A binder for this site has to cover a mostly helical surface where oily side chains sit among glutamates, amides and basic residues. Burying hydrocarbon pays off only if the neighbouring polar groups keep their water or find new partners. The target is an HK97 gp10 family phage protein from a Candidatus Melainabacteria bacterium, possibly just one domain of it, and the binder is an 84-residue helical miniprotein.

Target sequence: MTDDFEQALAFETLAASLKMDQKAAADMVEQLARMLNSCLPDSVEIKRGGNIFSKEKPVEQMTIKFDDSHYQIVKVSNGRYSAKHLKMVRGVALKTTEMPFDKCFNEIVENLAKMAENNAAARMALNKFVLG

Starting binder: SMSLMMKVIEYLRSINKKIQKGAPDEEIRKLEEELIRVVKKEGKNVSEEKRRFIRALLRVTFENEQDVNPRIGEVARIALELLQ

Modelled complex:
């Protein structure tokens, strides 16, 4: 019981810290974009902001494409993103569902884990993402 | 609320960061024990499909890290065995 309470409190503190760190959310999106573009370029479409002379080109929009599920992440402000799931049938989005960013992120990782069972590029992408 | 899979990822990232920073062994061990405890506590409360995804994640971490970062590889292996 004491260990369960201490574990729950420690995890809640860690989770609250990560959710409040908008720089961490932006870093996670950039890492996901770079990793997917490197390992699974055909599964991702990325739009970056900044002007053509800017040194930094932050992710403004990213679409991650799995067979019947696409996920779209759109920058709302620094460190804050909106997310959607698109149910795809034969290349057409039949249903679009807005979702919390953290749920979208979880589902992307689940899809990568599913692909990794028999796809070496997905395995590489997953490992790079997990360990950051 | 955070899924078990995301908790596992966040613990692995935290452990890896502390290893790279040369943190004291006790600090790293505490996070390793917390990861194991969470997997033990929550592993049977998620669907088999989600356990399969978490096992795939842990297997990939173990296989890619066991030779170059054996400490993170070992904790991933232990967590994987708990989810068999």
């Amino acid at each position: 019981m004491t260990d369960d309470f201490e574990q729950a409190l420690a995890f809640e503190t860690l989770a609250a810290s990560l959710k409040m760190d908008q720089k961490a959310a932006a870093d996670m999106v950039e890492q996901l974009a770079r990793m997917l573009n490197s390992c699974l370029p055909d599964s991702v479409e990325i739009k970056r902001g900044g002007n053509i002379f800017s040194k930094e080109k932050p992710v403004e929009q990213m679409t991650i494409k799995f067979d019947d599920s696409h996920y779209q992440i759109v920058k709302v402000s620094n460190g804050r993103y909106s997310a959607k799931h698109l149910k795809m049938v034969r290349g057409v989005a039949l249903k679009t569902t807005e979702m919390p960013f953290d749920k979208c992120f979880n589902e992307i990782v689940e899809n990568l884990a599913k692909m990794a069972e028999n796809n070496a590029a997905a395995r590489m992408a997953l490992n790079k993402f997990v360990l950051g | 609320s955070m899924s078990l899979m995301m908790k596992v990822i966040e613990y692995l990232r935290s452990i890896n960061k502390k290893i790279q920073k040369g943190a004291p062994d006790e600090e790293i061990r505490k996070l390793e024990e917390e990861l194991i405890r969470v997997v033990k506590k929550e592993g049977k409360n998620v669907s088999e499909e989600k356990r399969r995804f978490i096992r795939a994640l842990l297997r990939v971490t173990f296989e890619n890290e066991q030779d170059v970062n054996p400490r993170i590889g070992e904790v991933a292996r232990i967590a994987l065995e708990l989810l068999q």

All structures and effects here are computed, by comparing predicted interfaces, and none is measured.

At the start, binder helix 1 lays M5, I9 and L12 against the target and reaches its Q31 with R13. Helix 3 adds packing from F53, L57 and V60, with salt bridges from K50, R52 and E63. Each mutant is compared with the baseline, meaning the best design so far.

The first mutant swaps E to G at position 65 in helix 3, and predicted affinity decreases. Binder E65 rests against target L131, whereas the glycine version has no reliably placed complex. Glycine removes the side chain and tends to loosen a helix, and either could be responsible.

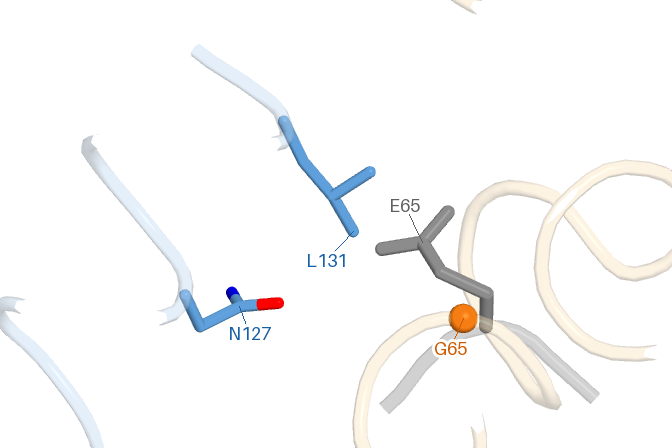
E to G at position 65 near target N127 and L131, with the old side chain gray, the new one orange and target residues blue. These views use one predicted model apiece and draw its polar contacts as dashes; the description keeps to bonds found in a majority of the models.

Combining M to R at position 5, N to K at position 45 and F to L at position 53 is predicted to weaken binding. In the baseline, M5 lies against target N106, V109 and E110, F53 covers target E110 and A113, and N45 has no stable partner. The mutant cannot be docked with confidence. Putting a charge beside V109 is a plausible cost, but the swaps cannot be separated here.

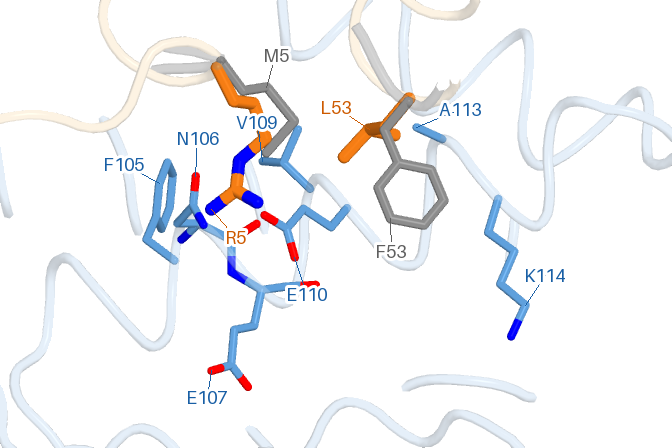
M to R at position 5 and F to L at position 53, overlaid on the earlier pose near target V109, E110 and A113.

With S to Y at position 1, the modelled interface is essentially unchanged. Neither residue holds a lasting contact from this terminal loop, so the starting design remains the baseline.

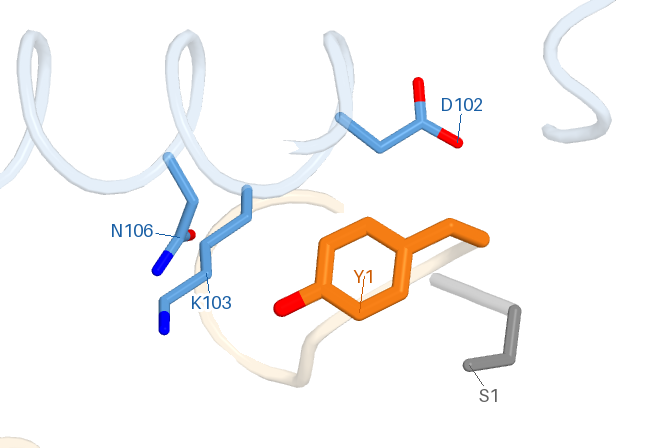
S to Y at position 1 near target D102, K103 and N106, with the old binder overlaid on the new pose.

Swapping A to I at position 56 in helix 3 increases predicted affinity by a large margin. Alanine only grazes target A113, while isoleucine sits against both A113 and E117, probably filling spare room beside the hydrocarbon part of the glutamate. Binder V60 also gains a backbone hydrogen bond to target N127. The gain comes even though binder R13 loses its bond to the V130 backbone, and binder N64 and E65 release N127 and L131. This mutant becomes the baseline.

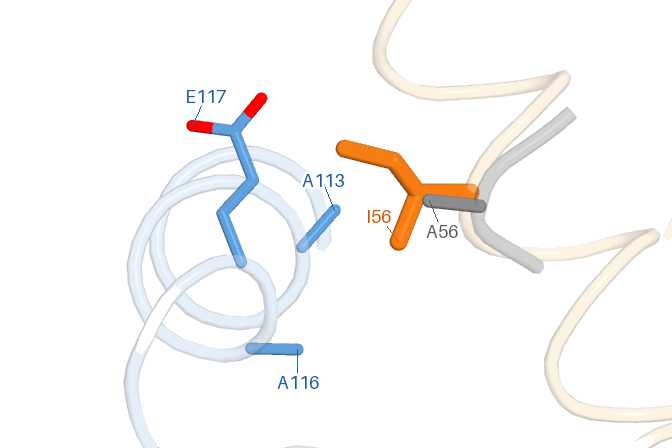
A to I at position 56, beside target A113, A116 and E117.

Y to I at position 11 in helix 1 leaves predicted affinity about level. The tyrosine touches target L14 in the current baseline and the isoleucine has no consistent partner, so that contact appears dispensable. The swap is not kept.

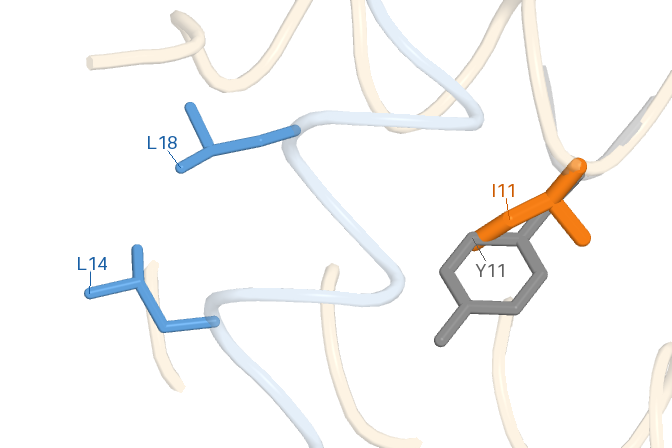
Y to I at position 11, with target L14 and L18.

When the swap is M to E at position 5, the modelled interface deteriorates sharply. Methionine lies across target V109 and E110, but glutamate holds neither. The binder shifts, losing its S3 and M6 contacts with target N106 and its L12 contact with V130. New contacts from binder M6 to target M28 and from R13 to V130 and L131 do not compensate. Repulsion from E110 may contribute, but since the arginine mutant also fared poorly, the likelier lesson is that this spot needs uncharged packing.

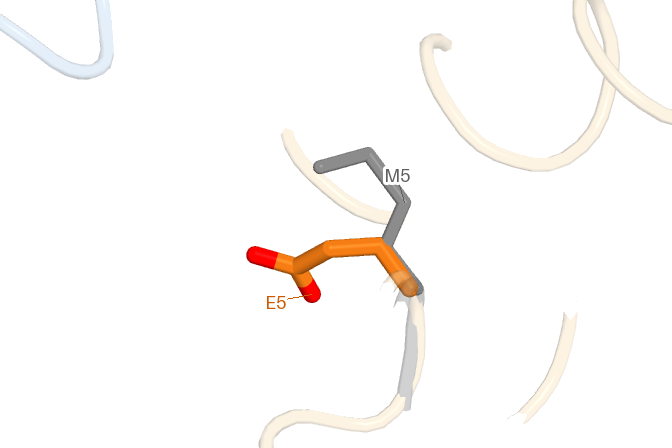
M to E at position 5, with the old binder overlaid on the new pose and no target residue near enough to draw.

K to L at position 30 makes no appreciable difference to predicted binding. This helix 2 position has no persistent target contact with either side chain, and the baseline stands.

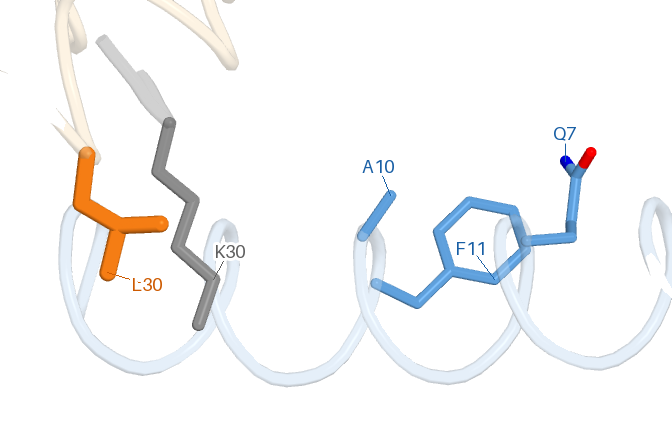
K to L at position 30, with target Q7, A10 and F11.

The mutant with L to E at position 12, E to M at position 63 and V to A at position 68 is predicted to weaken binding greatly. It alters the residues that rest on target V130, pair with R123 and touch L131, respectively, and no dependable pose results. A charge beside valine, a broken salt bridge and a shortened hydrophobic side chain could each hurt, so none can be singled out.

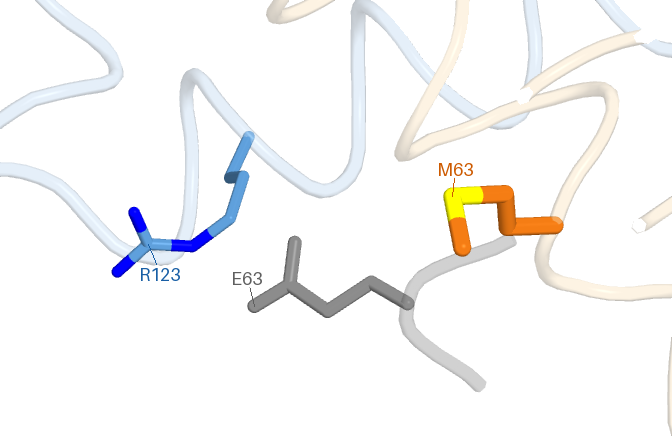
E to M at position 63, overlaid on the earlier pose beside target R123.

Tried alone, F to L at position 53 improves the modelled interface. Leucine meets the same target residues as phenylalanine, E110, A113 and K114, and binder I72 in helix 4 now reaches L131. The smaller side chain may let the helices settle better, though the local contacts don't show why. The earlier triple containing this swap probably suffered from its other changes, with the caveat that it lacked I56. L53 is carried forward.

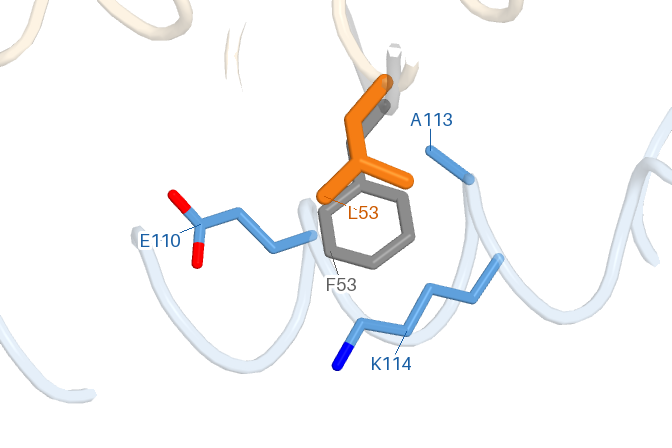
F to L at position 53, against target E110, A113 and K114.

Predicted affinity increases with the combination of V to I at position 8, L to M at position 57 and I to Q at position 78. Only position 57 contacts the target, and methionine covers L126 and V130 just as leucine does. Elsewhere, binder R13 trades packing on V130 for F129 and L131, and N64 regains N127, while L53 leaves A113 and V60 loses its backbone bond. This looks like a small resettling that no single swap can be credited for. All three enter the baseline.

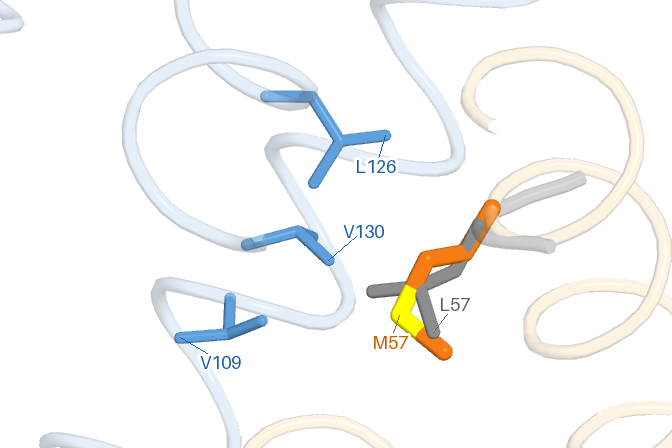
L to M at position 57, with target V109, L126 and V130.

Next come M to Y at position 6, L to Y at position 12 and L to A at position 53, and predicted affinity decreases steeply. The tyrosines keep the old contacts with target F105 and V130 and add M28 and L131, and binder I9 and E10 gain partners too. However, A53 no longer reaches target K114, and binder M5 slips off E110. The rings may crowd helix 1 or the alanine may leave a gap. Either way, touching more residues does not guarantee a better fit, and the mutant is dropped.

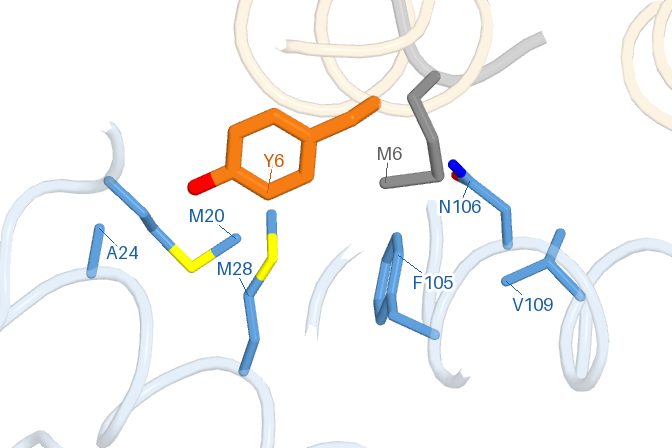
M to Y at position 6, near target M28, F105 and N106.

Together, N to S at position 64, A to S at position 76 and Q to D at position 84 have no clear effect on the modelled interface. Serine keeps the asparagine's contact with target N127, and the other two positions do not engage the target. None is adopted.

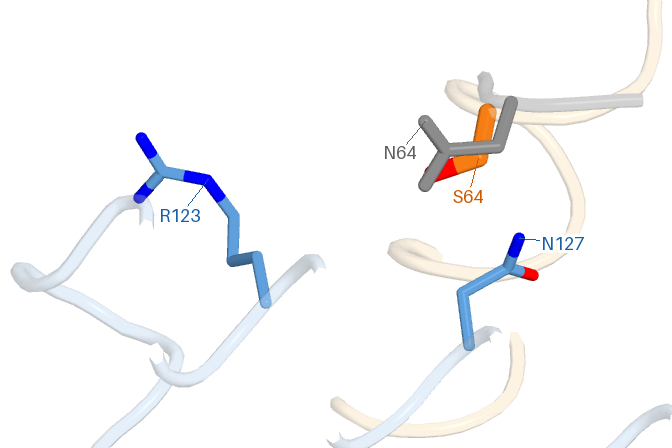
N to S at position 64, beside target R123 and N127.

For T to V at position 61, predicted binding holds steady. Threonine only brushes target N127 and V130, whereas the similarly sized valine settles against V130, and binder L53 recovers A113. The extra packing seems too modest to matter, so threonine stays.

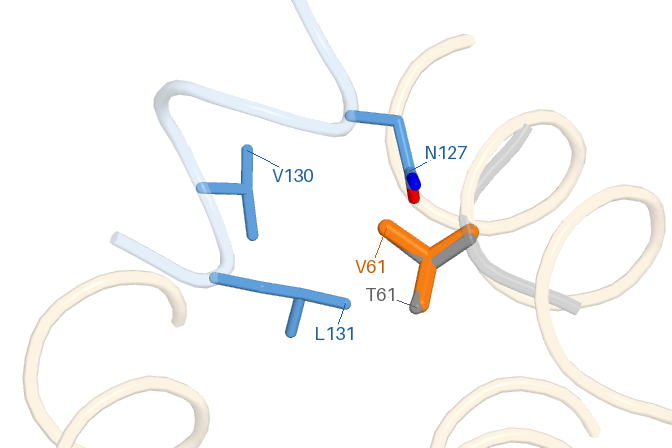
T to V at position 61, near target N127, V130 and L131.

E to F at position 10 gives about the same predicted affinity as the baseline. Glutamate hardly reaches target M28, while the ring contacts both L18 and M28, and binder L53 again meets A113. These contacts don't explain the lack of gain, and the swap is set aside.

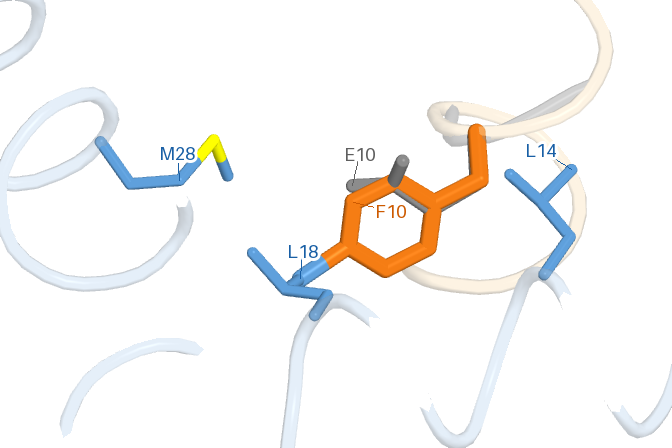
E to F at position 10 near target L14, L18 and M28, with the old binder overlaid on the new pose.

Exchanging K to R at position 17 is neutral for the modelled interface. The charge is preserved and neither side chain finds a steady target partner, so the baseline is retained.

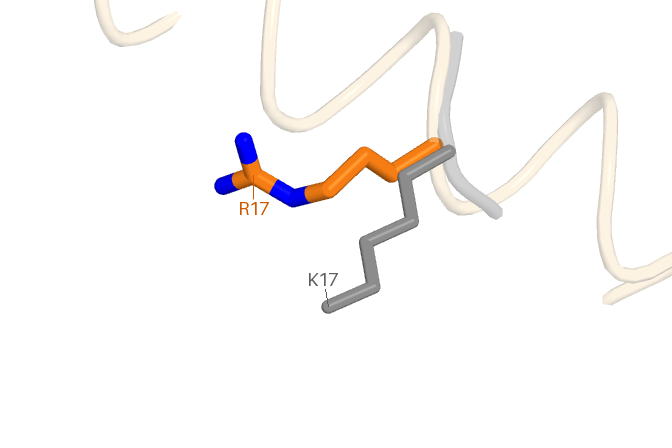
K to R at position 17, with no target residue close enough to show.

R to V at position 13 is predicted to weaken binding severely. The arginine hydrogen-bonds to target Q31 and the F129 backbone while lying against F129 and L131. Valine is short, has no side-chain donors and merely skims V130. The pose moves and binder N16 loses its bond to the L131 backbone, with L53 regaining A113 as little compensation. Arginine's reach and hydrogen bonding appear to anchor helix 1 at the target's C-terminal end.

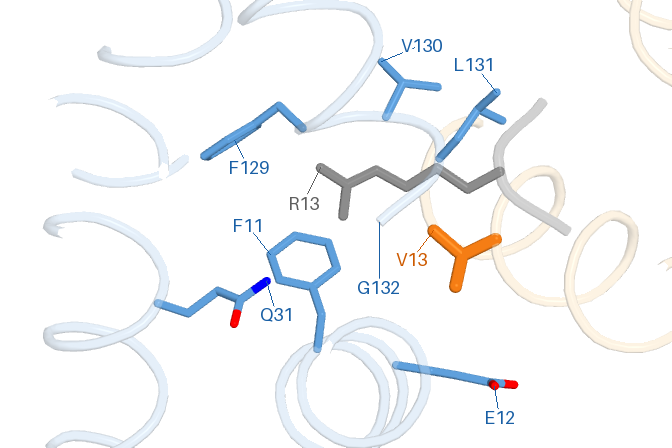
R to V at position 13, with target Q31, F129, V130 and L131.

The best design overall carries V to I at position 8, F to L at position 53, A to I at position 56, L to M at position 57 and I to Q at position 78. Its interface is confidently modelled, and its predicted affinity is far above that of the start.

Final binder: SMSLMMKIIEYLRSINKKIQKGAPDEEIRKLEEELIRVVKKEGKNVSEEKRRLIRIMLRVTFENEQDVNPRIGEVARQALELLQ

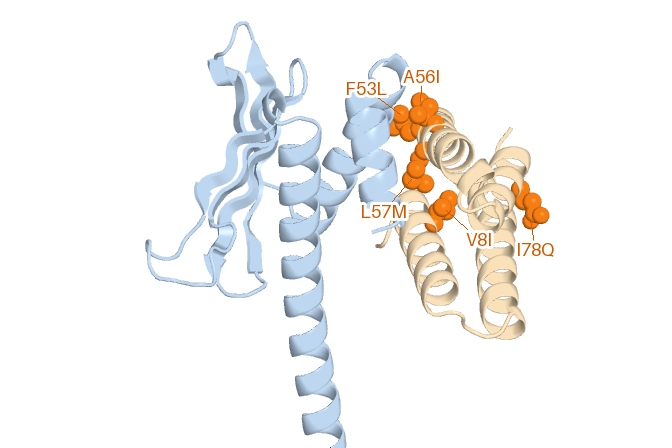
The whole final complex, with the target pale blue, the binder pale orange and side chains that differ from the start as orange spheres.

For this target, the predictions favor a hydrophobic contact surface with a well-placed polar anchor. The clearest evidence at binder positions is for methionine at 5 over target V109 and E110, arginine at 13 by Q31 and F129, isoleucine at 56 against E117, and leucine over phenylalanine at 53. Binder I9, L12, M57 and V60 cover the target's L126 and V130 patch, while K50 and R52 pair with E110 and E117, although none of these is tested alone.

The models argue against a charge at position 5, a short nonpolar residue at 13 and glycine at 65, and more tentatively against charge or aromatic bulk at 12 and alanine at 53. Swaps at 1, 10, 11, 17, 30 and 61 bring little predicted benefit, even when they add hydrophobic contact.